Sequence changes in a minibinder for a DUF2314 protein

The target was a DUF2314 domain-containing protein from Verrucomicrobiota.

Target sequence: MSEEKIKAEDEIQVMAIKKDDPSFLEGKAEAHRTIQTFLDIHAEHKENLGVYFAIKMDATDSDGTRHFLWYTFEKEENGKLFAYHYNIPEDLKDFEKIEVDFDKISDWMINDHGYLIGGWSVRLQREKIPESERAEFDESAGIRVYRENNF

Starting binder: MSKMRKKLLKLLEFQLKLYAVIEGLTDEEINKIWKAIQKMPIEELKKMLKAIAEFNKKNDKFLKGFDQ

Predicted complex (target, then binder):
């Protein structure tokens, strides 16, 4: 990959995690192993507007480029999981609600009033940026405390 | 409640949760905003949804991971 940074997409490119990265695969395995903990916390706290729940999944852009995107988790219903893309279509004709495909889950996170639970890929991204940029990263993500993932 | 209103409120709820986390809002601040949203007519709901979604979209670069 080029070491040269490209505008906004370069920051994302520089922070990007390859799908075969061992640390990413380890985080994915942990997310799969612990997904029931995520669901249990959601069931208990879903009415609390200060607790944000998200799942990260593989996605493919219209140009064929693969991404790992965060989706706001909605609910578990009849053994199925549902989530929304954070991007709202302008005409509101199509709700971007999706059924979560377990095989495509690469991470989950809970942000409880700034306390991050899960988020293995978030932690990995943070480790890949210069230390001088980490405070801005944390602020932009709304994270004040990175809790240990001892599940 | 109309189908459109239900859809707008659902979308606003999720967008507000994301906005609140990014901005570090307190529960009191979040609940005040949410109660105000629930009283808005549909055209104000559409404007509010667009504004919050545009803010969250500007910050989405930290919520995306790209595999190159």

Nothing here was measured: every structure and outcome is a computer prediction.

1. The first mutant changed V to N at position 21, in the binder's first helix, and K to R at position 57, in its third. V21 had packed against target Y52, N111 and G142, while K57 grazed target N87. The predicted association was favored over the starting design, making this the running best. N21 hydrogen-bonded to the backbone of target G50, which valine's side chain cannot do, while R57 remained peripheral. That bond may explain the gain, though neither change was tried alone.

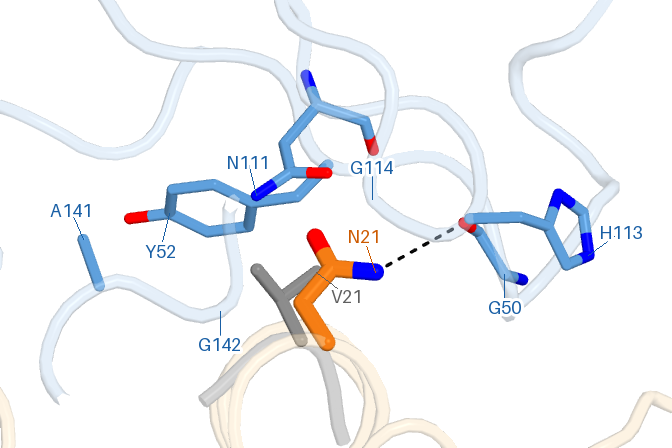
V to N at position 21 near target G50, Y52 and N111, with the old side chain gray, the new one orange and target residues blue. In every panel, a dashed line is a polar contact in that particular model; a bond that most other predictions lack is treated as absent in the text.

2. Next came K to S at position 7 and Q to R at position 68, the tip of the binder's tail. K7 had contacted target F95 and the backbone of L92; Q68 brushed the target around K18. The mutant was predicted to come out level with the running best, which stayed. S7 made no lasting contact and R68 remained marginal, suggesting that K7's contacts were dispensable.

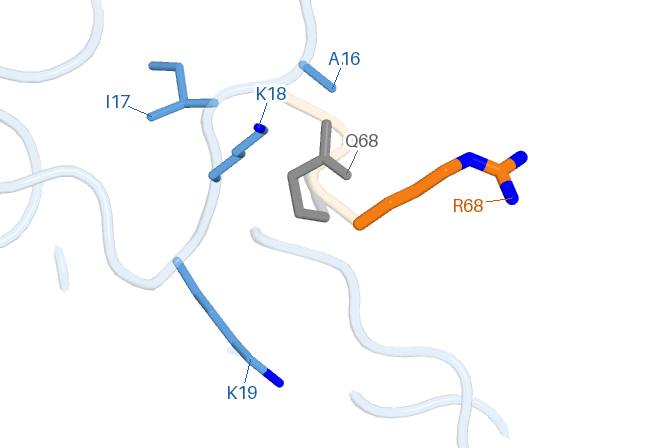
Q to R at position 68 beside target A16, I17, K18 and K19.

3. This mutant paired L to F at position 49, in the third helix, with L to A at position 63, in the tail. L49 had skimmed target L92, and L63 rested on target W70 and Y86. Together they produced looser predicted binding and were dropped. F49 reached target P89 and L92, but A63 hardly met either aromatic ring. Losing that hydrophobic cover is a plausible cause, although F49 may share the blame.

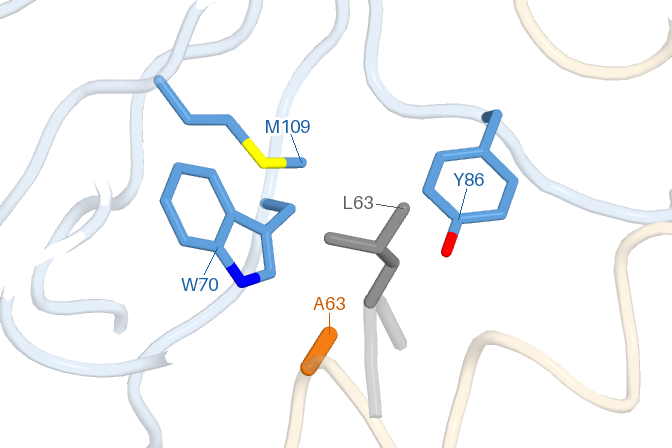
L to A at position 63 beside target W70, Y86 and M109.

4. The change E to V at position 13 replaced a first-helix residue that lay against target L49, close to the like charge of target E47. Binding-wise, the variant was unchanged in the model and was not kept. V13 removed the repulsion but mostly lost touch with target L49, so the two effects may have canceled.

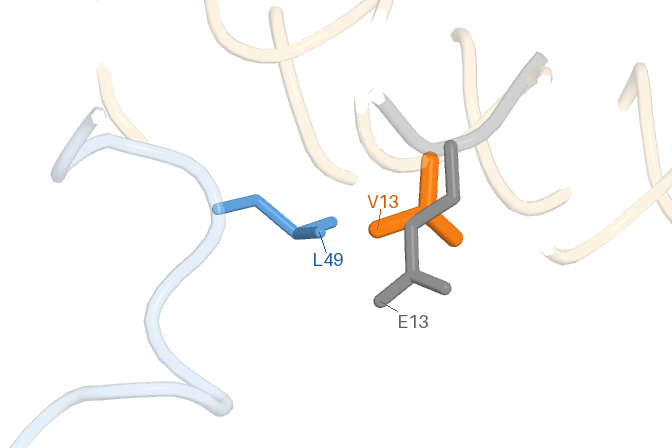
E to V at position 13 next to target L49.

5. Two changes followed, L to V at position 18 and G to M at position 65. L18, in the first helix, had packed on target Y52 and Y86; G65, in the tail, grazed target F68 and L69. Carrying both, the binder was expected to bind like the running best, which stood. V18 still reached both tyrosines and M65 met target Q125 and F137. However, binder Q15 and N21 lost their hydrogen bonds to the target backbone, perhaps offsetting the added packing.

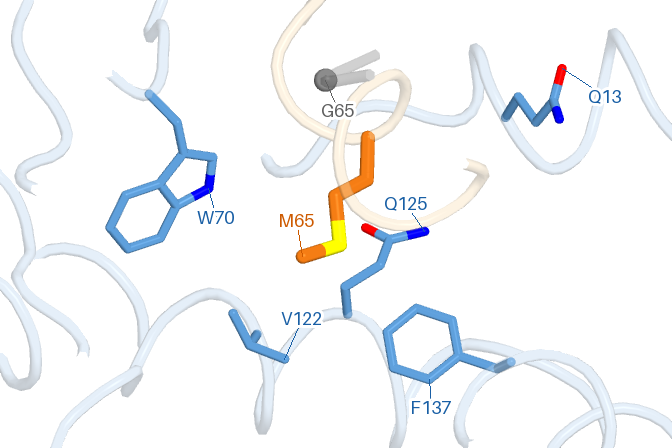
G to M at position 65 near target W70, Q125 and F137, with the old binder overlaid on the new pose.

6. The change N to Y at position 56 enlarged a third-helix residue that had only brushed target Y86. With it applied, predicted binding was reduced, and N56 stayed. The new ring packed on target Y86, but elsewhere binder L11 and D27 lost packing against target I88 and H113. The bulkier side chain may have shifted how the binder sat.

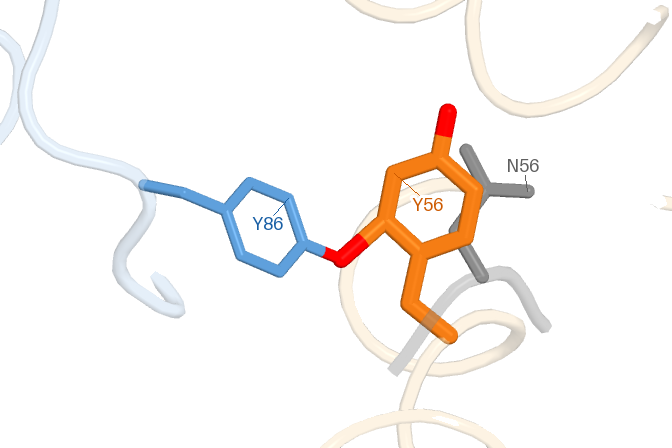
N to Y at position 56 beside target Y86.

7. In the tail, K to G at position 61 removed a lysine that had formed a salt bridge with target E11. The modelled association was on par with the running best, so K61 remained. G61 made only glancing contacts, while binder K10 gained a salt bridge with target E74 and binder D60 a hydrogen bond to target Y86. Either these compensated or the original bridge contributed little.

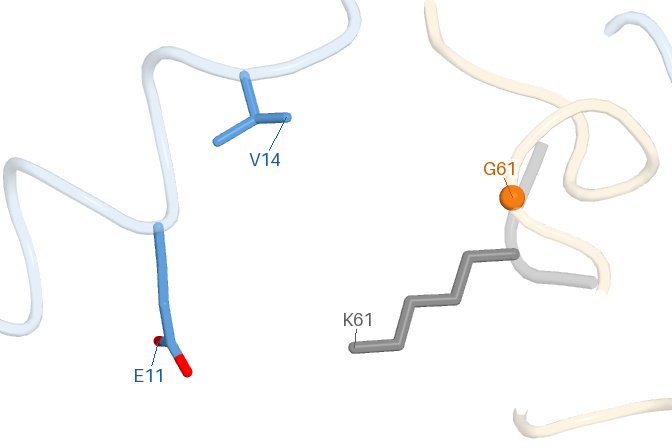
K to G at position 61 near target E11 and V14.

8. This mutant combined E to M at position 23, in the first helix, with R to K at position 57. E23 had no lasting target contact, and R57 skirted target Y86 and N87. The pair came out level in the prediction and was set aside. M23 stayed clear of the target and K57 grazed its N87. Restoring lysine at no apparent cost pointed to N21 as the likelier source of the first gain.

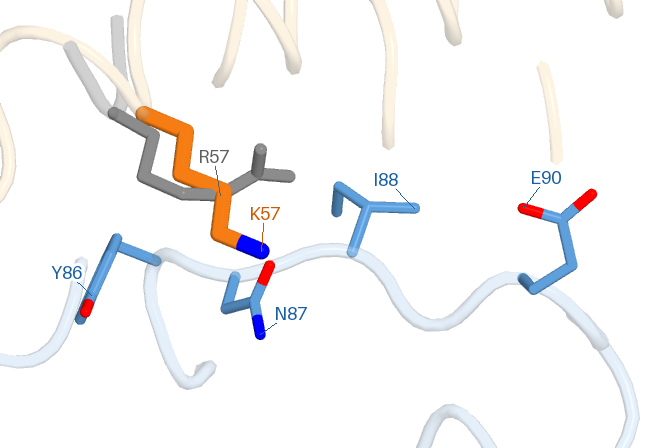
R to K at position 57 near target Y86, N87, I88 and E90.

9. Both of the next changes lay in the tail: G to V at position 65 and Q to R at position 68. G65 had lightly touched target F68 and L69, and Q68 the stretch from target A16 to K19. They produced equivalent computed binding, and neither was adopted. Both new side chains made only faint contacts, consistent with two tolerant positions.

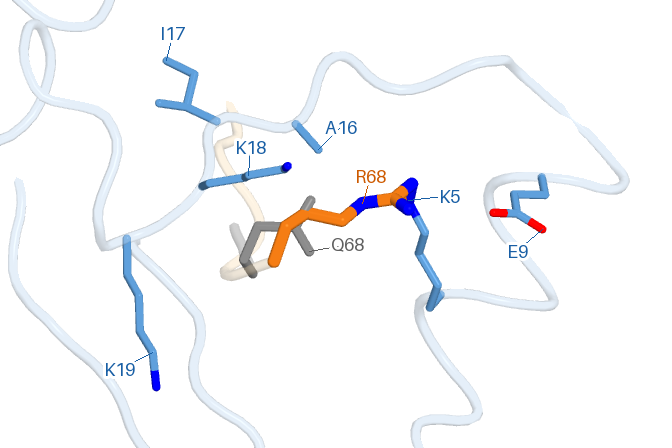
Q to R at position 68 near target A16, I17, K18 and K19.

10. The change R to I at position 57 put a branched hydrophobic residue where arginine had skimmed target Y86 and N87. Predicted binding was unchanged, so R57 stayed. I57 packed on target N87 and I88, while binder L11 lost its contact with that same I88. With lysine, arginine and isoleucine all faring alike, the position appeared undemanding.

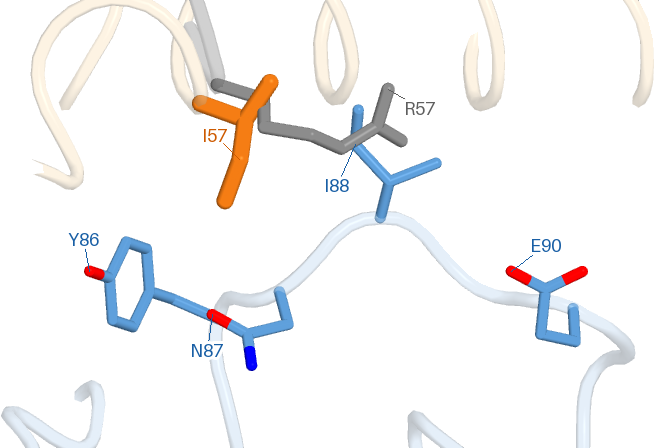
R to I at position 57 beside target Y86, N87, I88 and E90.

11. The change L to F at position 63 returned to the tail residue resting on target W70 and Y86. Carrying it, the binder was predicted to bind like the running best, which was retained. F63 kept both contacts and added target Y52 and M109. Leucine apparently supplied enough hydrophobic bulk already.

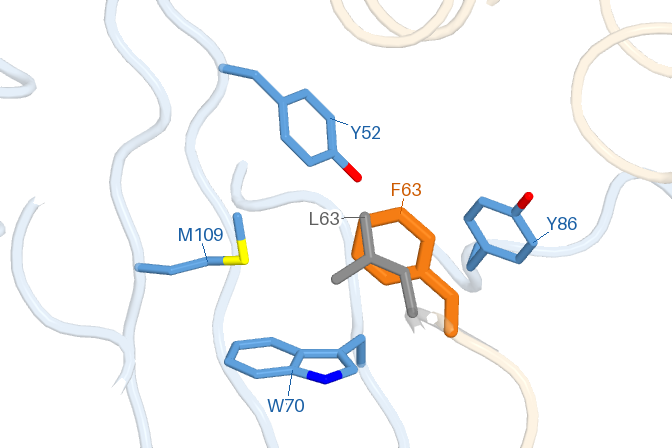
L to F at position 63 among target Y52, W70, Y86 and M109.

12. Two aspartates changed next: D to E at position 27, in the second helix, and D to Q at position 67, in the tail. D27 had hydrogen-bonded to target H113, and D67 lay against target H67 and F68. With both applied, predicted binding was sharply reduced, and the mutant was discarded. E27 only grazed target N48 and H113, Q67 had no stable contact, and binder N21 lost its bond to target G50. The shorter side chains probably fitted these sites better, but their shares of the loss could not be separated.

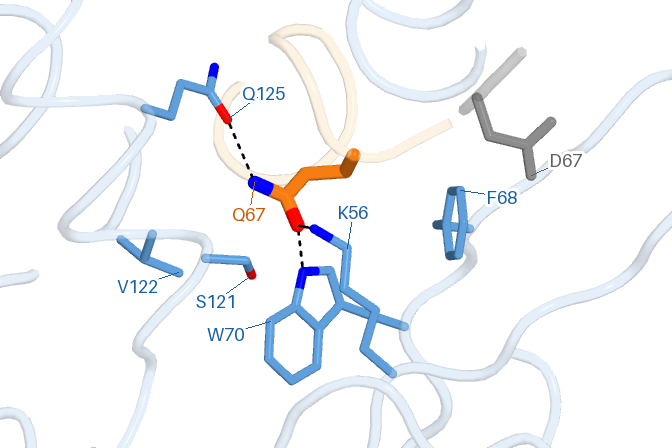
D to Q at position 67 near target K56, F68 and W70, with the old binder overlaid on the new pose.

13. The change L to A at position 18 trimmed the side chain that packed on target Y52 and Y86. The predicted association was disfavored relative to the running best, so L18 stayed. A18 still contacted both rings, but a lone methyl group presumably filled the space less well than leucine or the valine tolerated earlier.

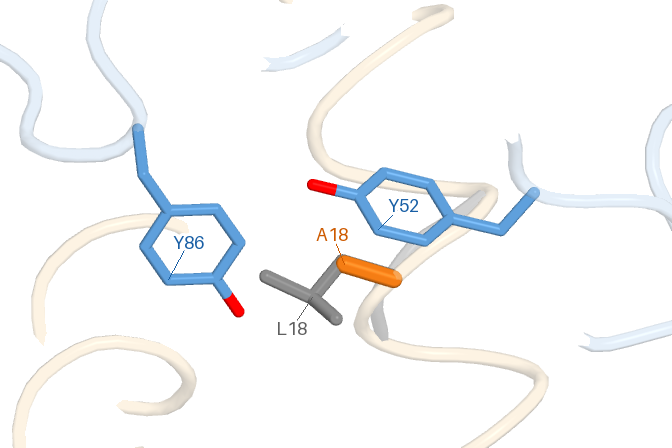
L to A at position 18 beside target Y52 and Y86.

14. In the third helix, K to L at position 50 replaced a lysine that had scarcely reached target E90. The mutant was predicted to come out ahead and became the running best. L50 packed against target E90, and in the tail binder F62 and F66 gained contacts with target I143 and M15. Snug packing seemed to be worth more here than a loosely placed opposite charge.

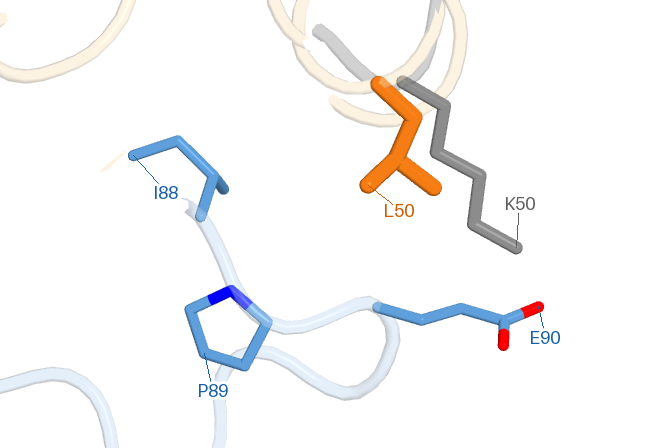
K to L at position 50 beside target I88, P89 and E90.

15. This mutant joined K to R at position 10, in the first helix, with L to A at position 49. In the running best, K10 had packed on target Y84, and L49 on target I88 and L92. The changes produced looser predicted binding and were dropped. R10 formed a salt bridge with target E74, but A49 barely reached target I88, and binder K17 lost a hydrogen bond to the backbone of target V51. Lost hydrophobic packing is a reasonable suspect, though neither change was isolated.

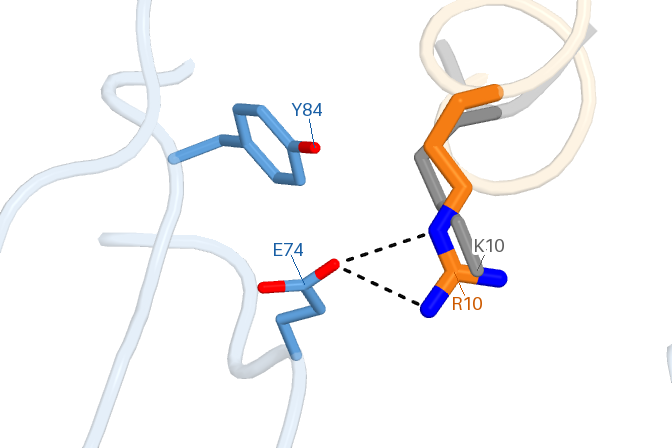
K to R at position 10 near target E74 and Y84.

16. Neighbors in the first helix changed together: E to F at position 13 and F to L at position 14. E13 had lain against target L49, and F14 against target T72, E74 and Y84. Binding-wise, the variant was improved in the model, and it became the running best. F13 packed on target E47 and L49, L14 kept the old ring's partners, and binder K17 gained a hydrogen bond to the backbone of target N48. Unlike valine, F13 may have been large enough to add packing while removing the charge, but L14 could also have helped.

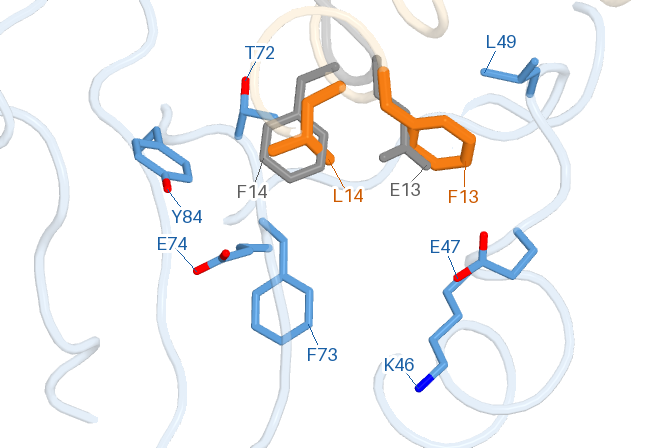
E to F at position 13 and F to L at position 14 near target E47, L49, T72, E74 and Y84.

That last mutant was the best overall, with far better predicted binding than the starting design and a confidently modelled interface. It carried F13, L14, N21, L50 and R57.

Final binder: MSKMRKKLLKLLFLQLKLYANIEGLTDEEINKIWKAIQKMPIEELKKMLLAIAEFNRKNDKFLKGFDQ

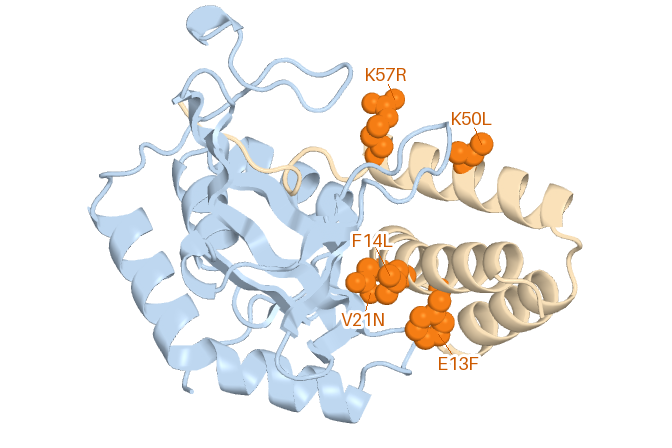
The final complex, with the target pale blue, the binder pale orange and side chains that differ from the start as orange spheres.

For this target, the predictions favor hydrophobic packing supported by a few well-placed polar groups. On the binder's first helix, they favor F13 against target L49, L14 against target Y84, and more bulk than alanine at position 18 against target Y52, with K17 and N21 hydrogen-bonding to the target backbone between K46 and V51. On the third helix, they favor leucines at 49 and 50 beside target E90 and L92. In the tail, leucine or phenylalanine at 63 suits target W70.

The predictions also favor keeping binder D27 at target H113 and binder D67 at target H67 and F68, since replacing both caused the largest setback. They argue against tyrosine at binder position 56, alanine at 18 and, less certainly, alanine at 49 or 63. Binder positions 7, 23, 57, 61, 65 and 68 tolerated the substitutions tried.